# Reading an Antibody Interface on the Toxin MazF

The surface this binder covers is a mixed one: a strand whose backbone is open to hydrogen bonding, a few hydrophobic side chains, several lysines and a lone glutamate. It belongs to MazF, the toxin of a MazE/MazF pair, from a Patescibacteria group organism. MazF proteins are best known as RNA-cutting toxins held in check by a partner antitoxin.

The binder is an antibody Fv, made of a heavy and a light variable domain. Every structure and every binding effect described here is computed; nothing was measured.

Target sequence: MFYKIILIDFAFAESNNSKLRPALTLTKPSKQFGDLIVAAITSNILRKPQPGDVRIEKDDQDFVKTGLKTSSIIRLNKLVTIHVSRVKNELGVLPQKYHMNIHKGIKAVLSLS

Starting binder sequence: VH: EVQLEQSGAELMKPGASVKISCKATGYSITDGIIEWIKQRPGHSLEWIGEINPLLDRTYYNEKVKGKVTFTADASSNTAYMQLSSLTSEDSAVYYCARNLLGFGYWGQGTTLTVSS VL: DIELTQSPATLSVTPGDSVSLSCRASQSIGEELHWYQQKSHESPRLLIKYADVLESGIPSRFSGSGSGTDFTLSINSVETEDFGVYFCQQSLAYPWTFGGGTKLDIK

Co-folded model of the target and the binder:
């Protein structure tokens, strides 16, 4: 899986809110259509925990590699398919130590064994 | 149409400094990373580093640490690379490129010649 | 640093031939491999991103394949405009690195 941290021009919840938002890439752009699956990232760390939340702390080793400004949550229950033209910036990469947490979170959200 | 236009060729003496510009048109330079690439005659492409103007973040190849400085000016939509303490090893073509999931747009290149 | 080794260094072909160019990574890079074409006196041009995704505006005779450490750029029925140098580049880890290039030459 690809684990890049990007800024996208897409509203995850509201159709009229198109400000730039951070997201985690879960796939590369598709060969035929140029779309990719991304997971929302929020800096609202006070939100009620949800299945598939993966927390990234600014005090973690390698946090700087993410390009994020502060502690954040990757929301694996908020997936969307976007066209690559919606990707406006690349902030960084997800450190390898979180990759298993992403895998486990996706399995939990999709009810896989 | 997205374009990157670089400043013209430079002829410099050893020990001098030079600043190469990369002006973007058709998009805001805050909407992507600007990569800087060196190509010496008869050699492959060498990544020098990058600037993310939105984040004011730079990464430099360790091989060029202390030689190169990147800046960007959003009001002129222009990125800059400054090379200092020039030597003949710095003689090359220098490219800027926009990186957004690939180096999709390249400047035309700036030839730097350093000779005594 | 992740080293990319391209082979062959030079490939001489006649227009109409089909060719394959190789890029090998010193460690697994998944599909984080991109291909560029550079014609004489021009800047590089992105052809293929993420091993096999054709960039918009690139002719369909170009294709890419591979994952992990071994990657291939294929050109079906080479045209005269295809001669030049081809570079691979990895985007898994800093520093970004390029292969040494394969020169596609007219026979």
């Amino acid at each position: 899986m690809f684990y890049k941290i990007i800024l996208i021009d897409f509203a995850f919840a509201e159709s009229n809110n198109s400000k730039l938002r951070p997201a985690l890439t879960l796939t590369k752009p598709s060969k035929q259509f140029g779309d990719l699956i991304v997971a929302a990232i929020t800096s609202n760390i006070l939100r009620k925990p949800q299945p598939g939340d993966v927390r990234i702390e600014k005090d973690d080793q390698d946090f700087v590699k993410t390009g994020l400004k502060t502690s954040s949550i990757i929301r694996l229950n908020k997936l969307v398919t976007i066209h690559v033209s919606r990707v406006k910036n690349e902030l960084g990469v997800l450190p390898q130590k979180y990759h298993m947490n992403i895998h486990k979170g996706i399995k939990a959200v999709l009810s896989l064994s | 149409e997205v374009q990157l236009e670089q400043s013209g060729a430079e002829l410099m003496k050893p020990g001098a400094s030079v600043k190469i510009s990369c002006k973007a048109t058709g998009y805001s330079i805050t909407d992507g990373i600007i990569e800087w690439i060196k190509q010496r005659p008869g050699h492959s492409l060498e990544w020098i580093g990058e600037i993310n103007p939105l984040l004011d973040r730079t990464y430099y190849n360790e091989k060029v640490k202390g030689k190169v400085t990147f800046t960007a000016d959003a009001s002129s939509n222009t990125a800059y690379m400054q090379l200092s303490s020039l030597t003949s090893e710095d003689s090359a073509v220098y490219y800027c490129a926009r990186n957004l999931l690939g180096f999709g747009y390249w400047g035309q290149g700036t030839t730097l010649t350093v000779s005594s | 640093d992740i080293e990319l080794t391209q082979s062959p260094a030079t490939l001489s072909v006649t227009p109409g031939d089909s060719v394959s160019l190789s890029c090998r990574a010193s460690q697994s890079i998944g599909e984080e491999l991109h291909w560029y074409q550079q014609k004489s006196h021009e800047s590089p041009r992105l052809l293929i991103k993420y091993a096999d995704v054709l960039e918009s505006g690139i002719p369909s005779r170009f294709s890419g394949s591979g994952s992990g450490t071994d990657f291939t750029l294929s050109i079906n029925s080479v045209e005269t405009e295809d001669f030049g140098v081809y570079f691979c580049q990895q985007s898994l880890a800093y520093p970004w690195t390029f292969g040494g290039g394969t020169k596609l030459d007219i026979k």

Residues are numbered sequentially along each chain, not by an antibody scheme. In the starting model, the heavy chain lies along target residues 87 to 91. Heavy Leu100 and Leu101 pack on Val87, heavy Leu55 packs on Leu91, and the side chains of heavy Asn52 and Arg57 hydrogen-bond to the backbone of Glu90 and Leu91. The light chain covers Phe2, Lys4 and Lys28 of the target, with Glu31, Glu32 and Asp52 facing the lysines and Tyr50 packing among them.

Each variant below is compared with the baseline, meaning the best design so far. A substitution joins the baseline only when the answer says so.

## 1. Heavy N52H with light S91T

Q: Evaluate the effect of heavy N52H (CDR-H2) together with light S91T (CDR-L3) on the affinity of the binder for the target.

A: Predicted affinity increases. Heavy Asn52 hydrogen-bonds to the backbone of target Glu90; His52 keeps that bond and adds one to Asn89. Light Ser91 gives up a backbone hydrogen bond to Lys4, and Thr91 makes no steady contact in its place. The histidine's extra bond probably contributes, but the two substitutions arrive together, so neither can be credited alone. Both join the baseline.

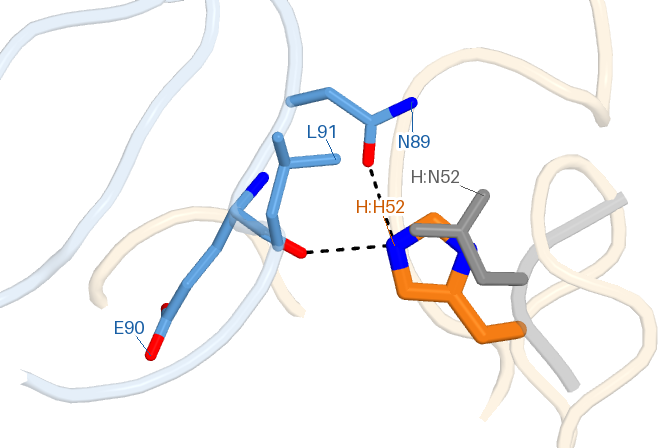
Close-up of heavy N52H near target Asn89, Glu90 and Leu91, with the old side chain gray, the new one orange and the target blue. Throughout, dashed lines are the polar contacts of just the one model drawn; the text goes by what most predictions agree on, which may be fewer bonds.

## 2. Heavy L55P with heavy L101I

Q: So if I introduce heavy L55P (CDR-H2) and heavy L101I (CDR-H3), does binding go down?

A: Yes, the model expects a large drop. In the baseline, Leu55 packs on target Leu91 and Leu101 packs on Val87. The variant's placement on the target is too uncertain to show what replaces those contacts. Proline restricts the backbone, which may disturb the CDR-H2 loop, but the pair cannot be separated. The baseline is unchanged.

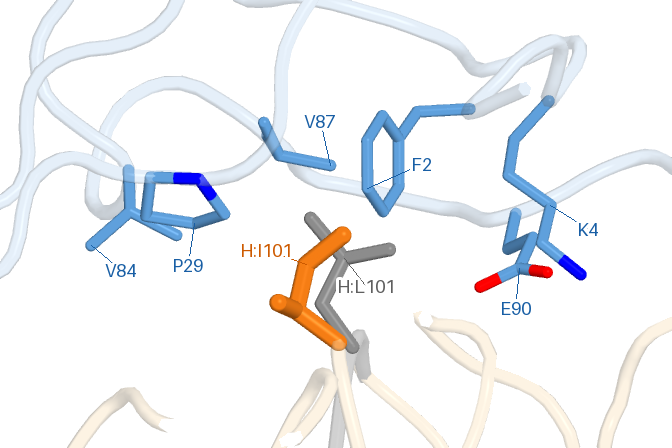
Close-up of heavy L101I, drawn with target Phe2, Lys4, Pro29, Val84, Val87 and Glu90.

## 3. Heavy D31S

Q: Tell me plainly whether heavy D31S, in CDR-H1, helps or harms the binder's binding.

A: It helps, according to the prediction. Asp31 only grazes target Lys88 and Asn89 and forms no salt bridge, despite the lysine nearby. Ser31 hydrogen-bonds through its side chain to the backbone of Lys88. A small polar group seems to suit this spot better than a charge that finds no partner. Ser31 joins the baseline.

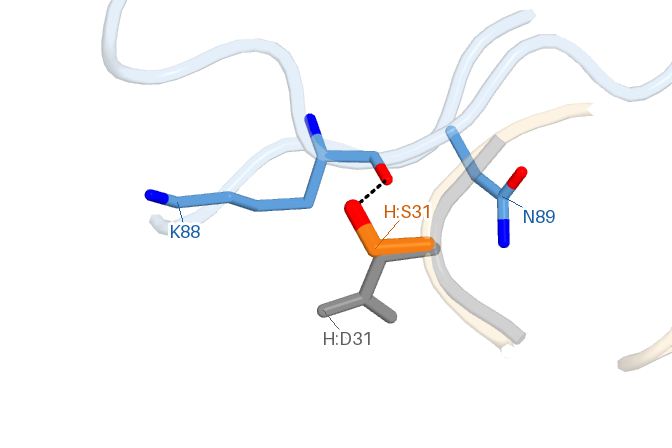
Close-up of heavy D31S beside target Lys88 and Asn89.

## 4. Heavy I33R

Q: Is the heavy I33R variant, changed in CDR-H1, a stronger binder?

A: Yes, it is predicted to be stronger. Ile33 makes only slight contact with target Glu90, and a hydrophobic side chain has little to offer a carboxylate. Arg33 forms a salt bridge with Glu90. The likely reason is simple charge pairing, positive on the binder against negative on the target. Arg33 joins the baseline.

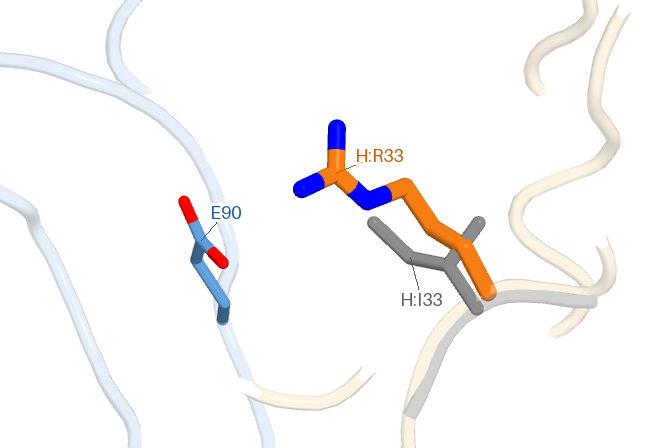
Close-up of heavy I33R facing target Glu90.

## 5. Light E31Q

Q: What happens to binding of the target when the binder carries light E31Q, in CDR-L1?

A: Binding probably stays level. Glu31 forms a salt bridge with target Lys28, and Gln31 replaces it with a hydrogen bond to the same lysine. Glutamine is close to glutamate in size and still polar, so keeping a polar partner for Lys28 may be enough here. The baseline keeps Glu31.

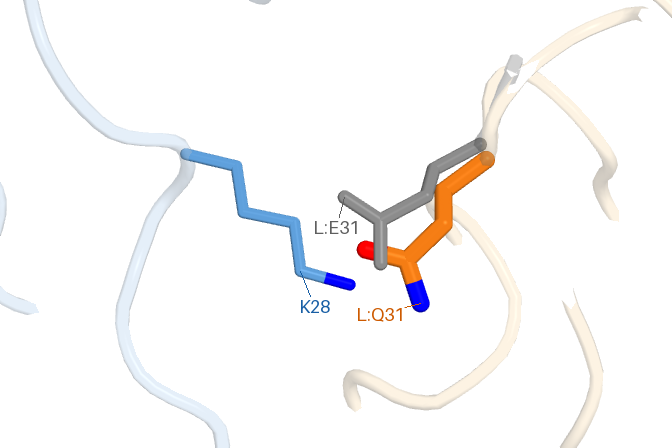
Close-up of light E31Q next to target Lys28.

## 6. Heavy H52Q

Q: Evaluate the effect of heavy H52Q, in CDR-H2, on the affinity of the binder for the target.

A: Predicted affinity decreases. His52 hydrogen-bonds to target Asn89 and to the backbone of Glu90. Gln52 makes no steady contact with the target, and heavy Leu101 also stops packing on Glu90. The loss of both bonds is the likely cause, which suggests that polarity alone is not enough at this position. The baseline keeps His52.

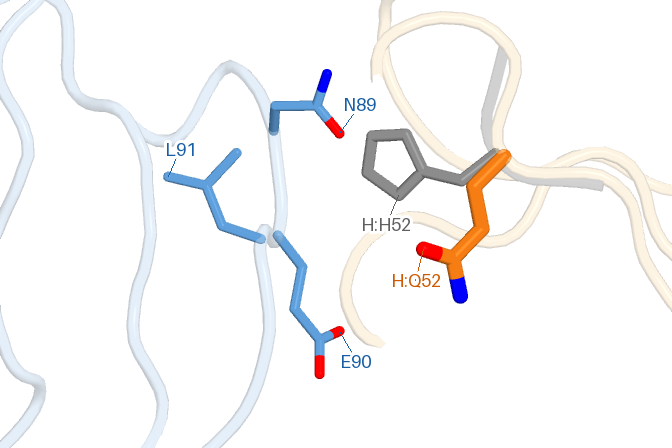
Close-up of heavy H52Q near target Asn89, Glu90 and Leu91.

## 7. Heavy L100P with light D52S

Q: So if I introduce heavy L100P (CDR-H3) and light D52S (CDR-L2), does binding go down?

A: Yes, a steep fall is predicted. Baseline Leu100 packs along target Val87, Lys88, Asn89 and Glu90, while light Asp52 forms a salt bridge with Lys28. The model does not place this variant reliably, so its new contacts cannot be read. Serine has no charge to offer Lys28 and proline is a poor stand-in for leucine's flexible side chain, but the share of each is unknown. The baseline stays as it was.

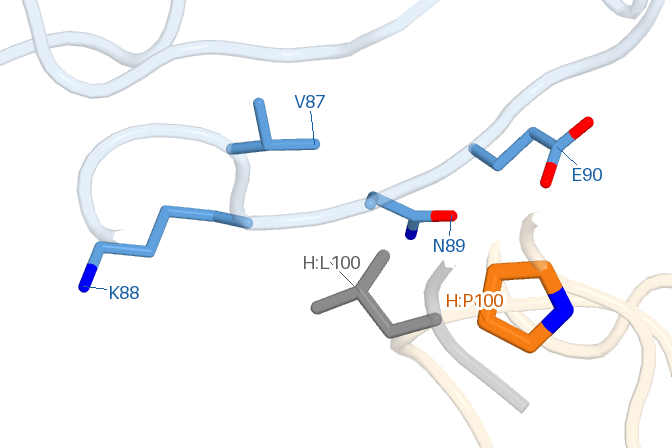
Close-up of heavy L100P, with target Val87, Lys88, Asn89 and Glu90 drawn.

## 8. Heavy G32R

Q: Tell me plainly whether heavy G32R, in CDR-H1, helps or harms the binder's binding.

A: It harms it, and the predicted loss is large. Gly32 has no side chain and offers a backbone hydrogen bond to target Asn89. Arg32 instead reaches Lys88, packing on it and hydrogen-bonding to its backbone. Around it, Thr30 loses its backbone bond to Asn89, Ser31 trades its bond to the Lys88 backbone for a backbone bond to Asn89, and Leu101 leaves Glu90. A large side chain probably has no room here without disturbing its neighbors. The baseline keeps Gly32.

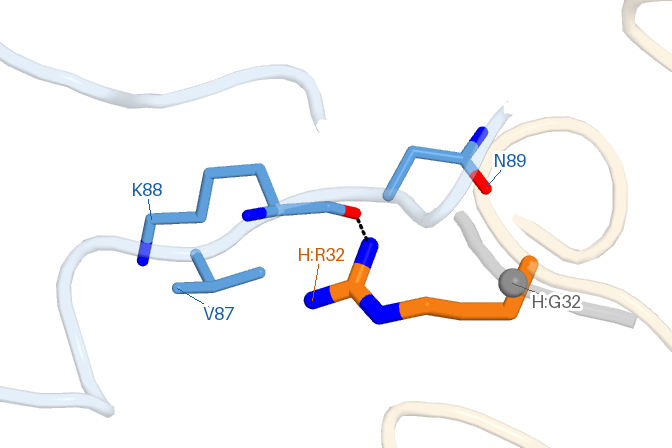
Close-up of heavy G32R near target Val87, Lys88 and Asn89.

## 9. Light Y50N

Q: Is the light Y50N variant, changed in CDR-L2, a stronger binder?

A: No, it is predicted to be weaker. Tyr50 packs on target Phe2 and Lys4, and its backbone hydrogen-bonds to Lys28. Asn50 keeps the backbone bond but packs on Met1 instead. What goes missing is the aromatic side chain against Phe2 and Lys4, and a small polar amide is probably a poor substitute. The baseline keeps Tyr50.

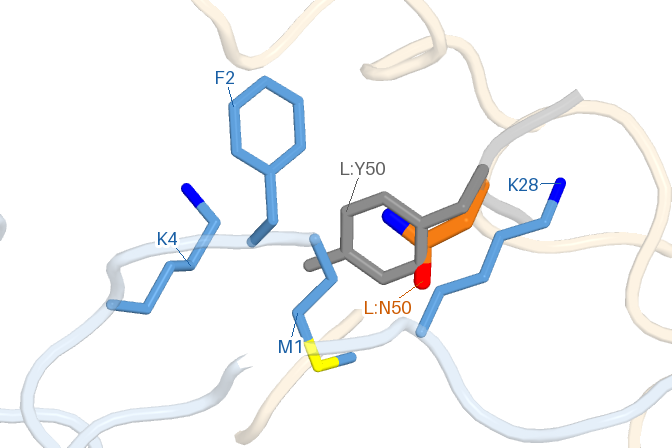
Close-up of light Y50N among target Met1, Phe2, Lys4 and Lys28.

## 10. Heavy L54N with light D52W

Q: What happens to binding of the target when the binder carries heavy L54N (CDR-H2) and light D52W (CDR-L2)?

A: Binding probably deteriorates, and by a wide margin. Leu54 has only light contact with target Leu7, Asn89 and Leu91, whereas Asp52 holds a salt bridge with Lys28. No trustworthy arrangement emerges for the variant, so the new contacts stay unknown. Tryptophan cannot supply the negative charge that Lys28 loses, a plausible part of the harm, though the pair is not separated. The baseline is retained.

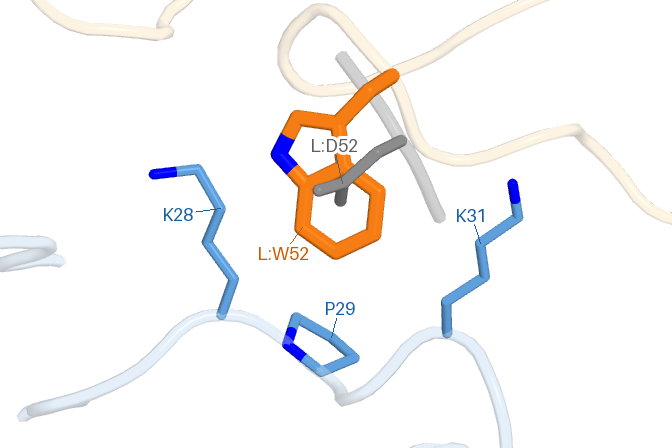
Close-up of light D52W by target Lys28, Pro29 and Lys31.

## 11. Heavy L54M with heavy L100Q

Q: Evaluate the effect of heavy L54M (CDR-H2) with heavy L100Q (CDR-H3) on the affinity of the binder for the target.

A: Predicted affinity decreases. Met54 packs on target Leu7 and Asn89, more firmly than Leu54 does. Gln100 still packs on Lys88 and Asn89 and gains a hydrogen bond to the backbone of Val87, but it no longer packs on Val87 or Glu90. Leu101 adds a backbone bond to Glu90. New bonds evidently do not compensate; a polar side chain may simply suit the area by Val87 less well than leucine. Which substitution does the damage is not settled. The baseline holds.

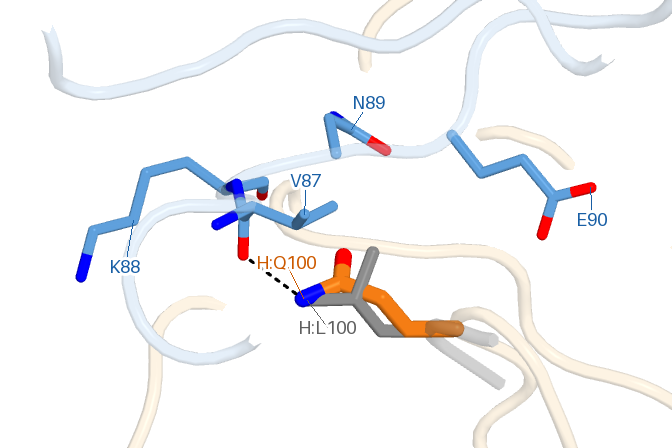
Close-up of heavy L100Q against target Val87, Lys88, Asn89 and Glu90.

## 12. Heavy L55I with light D52I

Q: So if I introduce heavy L55I (CDR-H2) and light D52I (CDR-L2), does binding go down?

A: Yes, a severe drop is predicted. Leu55 packs on target Leu91, but Ile55 merely skims Gly67 and Leu91. Asp52 has a salt bridge with Lys28, while Ile52 can only pack on that lysine, and light Tyr50 loses its backbone bond to Lys28. The missing charge pair is a likely contributor, yet the weaker contact at position 55 may matter too. Neither joins the baseline.

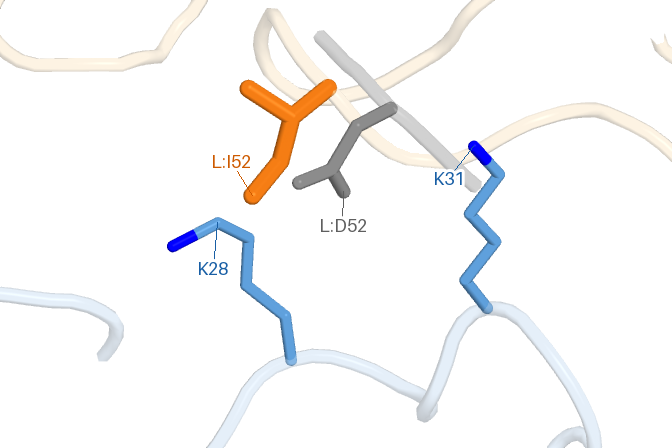
Close-up of light D52I beside target Lys28 and Lys31.

## 13. Heavy L100F

Q: Tell me plainly whether heavy L100F, in CDR-H3, helps or harms the binder's binding.

A: It harms it badly, by prediction. Leu100 packs on target Val87, Lys88, Asn89 and Glu90; Phe100 keeps the first three and loses Glu90. Heavy Ser31 also loses its bond to the Lys88 backbone. There are gains, with His52 packing on Leu91, Leu55 on Gly67, and Leu101 making a backbone bond to Glu90. The bulkier ring probably unsettles a closely fitted area, although the contacts alone do not explain so large a loss. The baseline keeps Leu100.

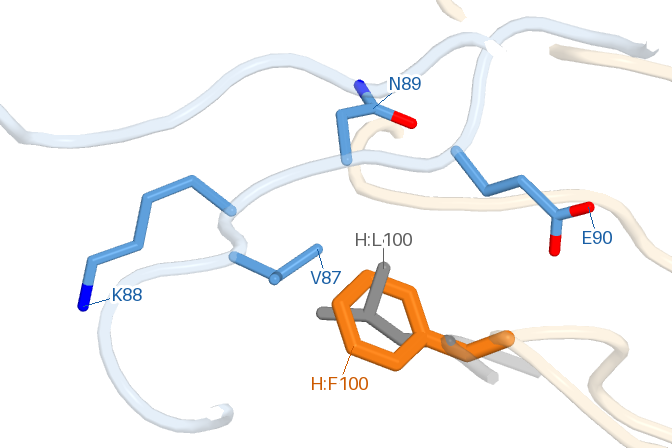
Close-up of heavy L100F over target Val87, Lys88, Asn89 and Glu90.

## 14. Light Y50F

Q: Is the light Y50F variant, changed in CDR-L2, a stronger binder?

A: No, it is expected to bind about as well. Phe50 repeats what Tyr50 does, packing on target Phe2 and Lys4 and making the backbone hydrogen bond to Lys28. The two side chains differ only by a hydroxyl, so the aromatic ring appears to be the part that counts. The baseline keeps Tyr50.

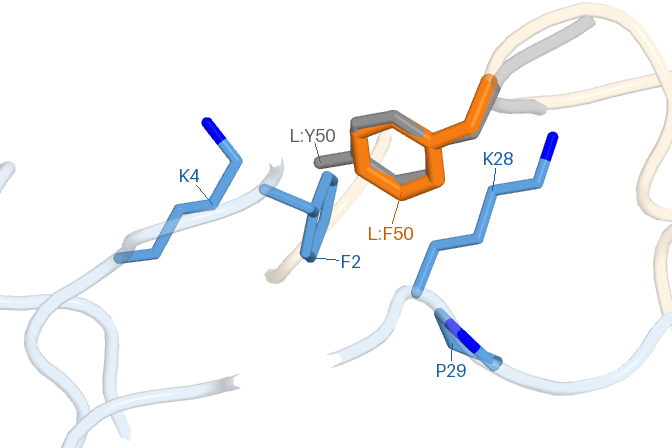
Close-up of light Y50F with target Phe2, Lys4, Lys28 and Pro29.

## 15. Heavy T30S

Q: What happens to binding of the target when the binder carries heavy T30S, in CDR-H1?

A: Binding probably stays level. Thr30 contacts target Asn89 through a backbone hydrogen bond, and Ser30 makes the same one. Since the contact does not involve the side chain, trimming a methyl group would be expected to change little. The baseline keeps Thr30.

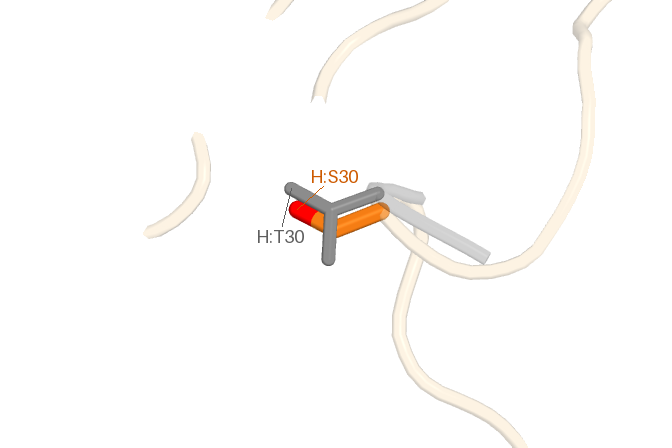
Close-up of heavy T30S, where no target residue is near enough to be drawn.

## 16. Heavy S31T with heavy G32L

Q: Evaluate the effect of heavy S31T with heavy G32L, neighbors in CDR-H1, on the affinity of the binder for the target.

A: Predicted affinity decreases sharply. Ser31's side-chain bond to the Lys88 backbone gives way to a backbone bond from Thr31 to Asn89. Gly32's bond to Asn89 disappears, and Leu32 finds no steady contact. Thr30 loses its bond to Asn89, and Leu101 comes away from Val87 and Glu90. Heavy Arg98 gains a bond to the Lys88 backbone and Leu55 packs on Gly67, without rescuing the variant. Added bulk at position 32 is a reasonable suspect, but S31T is not ruled out. The baseline is kept.

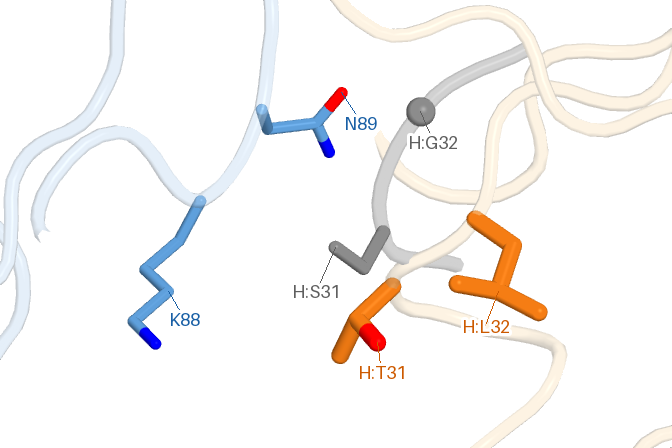
Close-up of heavy S31T and G32L near target Lys88 and Asn89.

## 17. Light E32L with light Y50I

Q: So if I introduce light E32L (CDR-L1) and light Y50I (CDR-L2), does binding go down?

A: Yes, it is predicted to drop. Glu32 forms a salt bridge with target Lys4, and Leu32 only brushes Phe2. Ile50 still packs on Phe2 and keeps the backbone bond to Lys28, but exchanges packing on Lys4 for packing on Lys28. Heavy Leu101 also loses Glu90. Leucine cannot pair with a lysine's charge, which probably hurts, though the lost aromatic ring could also be responsible. The baseline does not change.

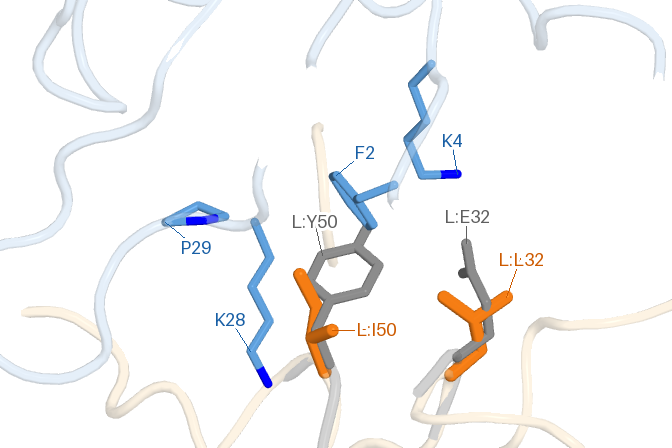
Close-up of light Y50I and E32L around target Phe2, Lys4, Lys28 and Pro29.

## 18. Heavy S31A with light Y50N

Q: Tell me plainly whether heavy S31A (CDR-H1) with light Y50N (CDR-L2) helps or harms the binder's binding.

A: It harms it, the model predicts. Ala31 cannot make Ser31's side-chain hydrogen bond to the Lys88 backbone and just grazes Lys88 and Asn89. Asn50 packs on Phe2 and keeps its backbone bond to Lys28, but loses Lys4. Light Y50N is already predicted to weaken binding by itself, so how much S31A adds remains open. Neither is carried forward.

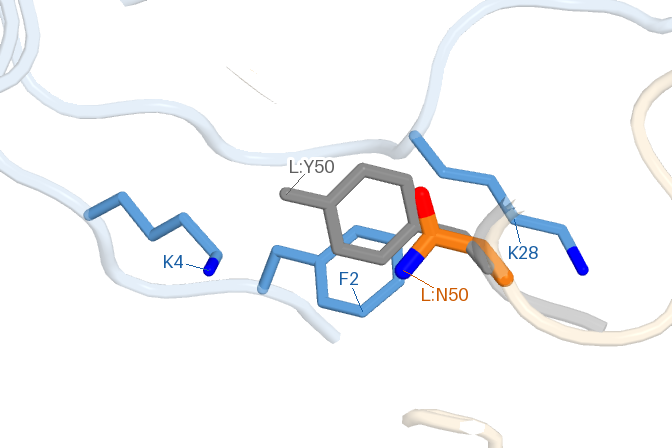
Close-up of light Y50N near target Phe2, Lys4 and Lys28.

## The overall best design

The best design is the baseline left standing after I33R. It carries heavy D31S, I33R and N52H and light S91T, and is predicted to bind far more strongly than the starting binder.

Final binder sequence: VH: EVQLEQSGAELMKPGASVKISCKATGYSITSGRIEWIKQRPGHSLEWIGEIHPLLDRTYYNEKVKGKVTFTADASSNTAYMQLSSLTSEDSAVYYCARNLLGFGYWGQGTTLTVSS VL: DIELTQSPATLSVTPGDSVSLSCRASQSIGEELHWYQQKSHESPRLLIKYADVLESGIPSRFSGSGSGTDFTLSINSVETEDFGVYFCQQTLAYPWTFGGGTKLDIK

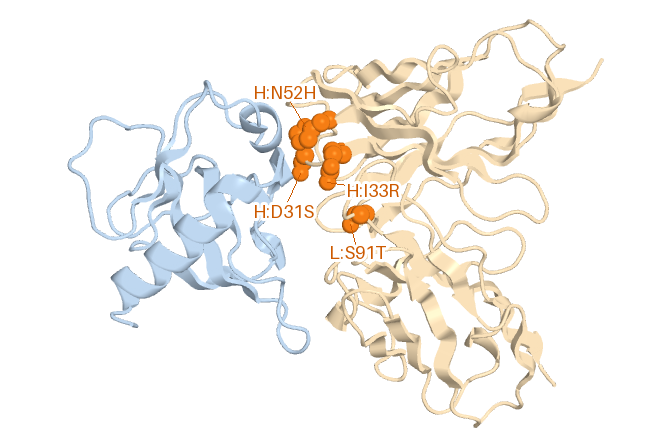
The whole final complex, with the target pale blue, the binder pale orange and the side chains that differ from the start shown as orange spheres.

## What this target wants from a binder

Along target residues 87 to 91, the predictions favor a closely fitted heavy chain. Position 33 wants a positive charge for Glu90. Position 31 favors a small polar serine over aspartate, and position 32 is best left as glycine: arginine there is costly alone, and leucine fares badly in company. At position 52, histidine outperforms glutamine, while its edge over asparagine was seen only alongside light S91T. Position 100 favors leucine; phenylalanine alone is predicted to be very damaging, and glutamine and proline appear only in losing pairs. Leucines 55 and 101 also look worth keeping, though they were never changed singly.

On the light chain, the lysines call for polar or negative partners. Position 31 accepts glutamate or glutamine for Lys28. Asp52 and Glu32 appear valuable for their salt bridges with Lys28 and Lys4, but every change to them came with another substitution. Position 50 wants an aromatic ring, tyrosine or phenylalanine, against Phe2 and Lys4, and asparagine is a poor replacement.

What the predictions advise against is bulk at heavy 32, a larger ring at heavy 100, and the loss of the aromatic ring at light 50. They also caution that a new contact is no guarantee of stronger binding, since several weaker variants gained some.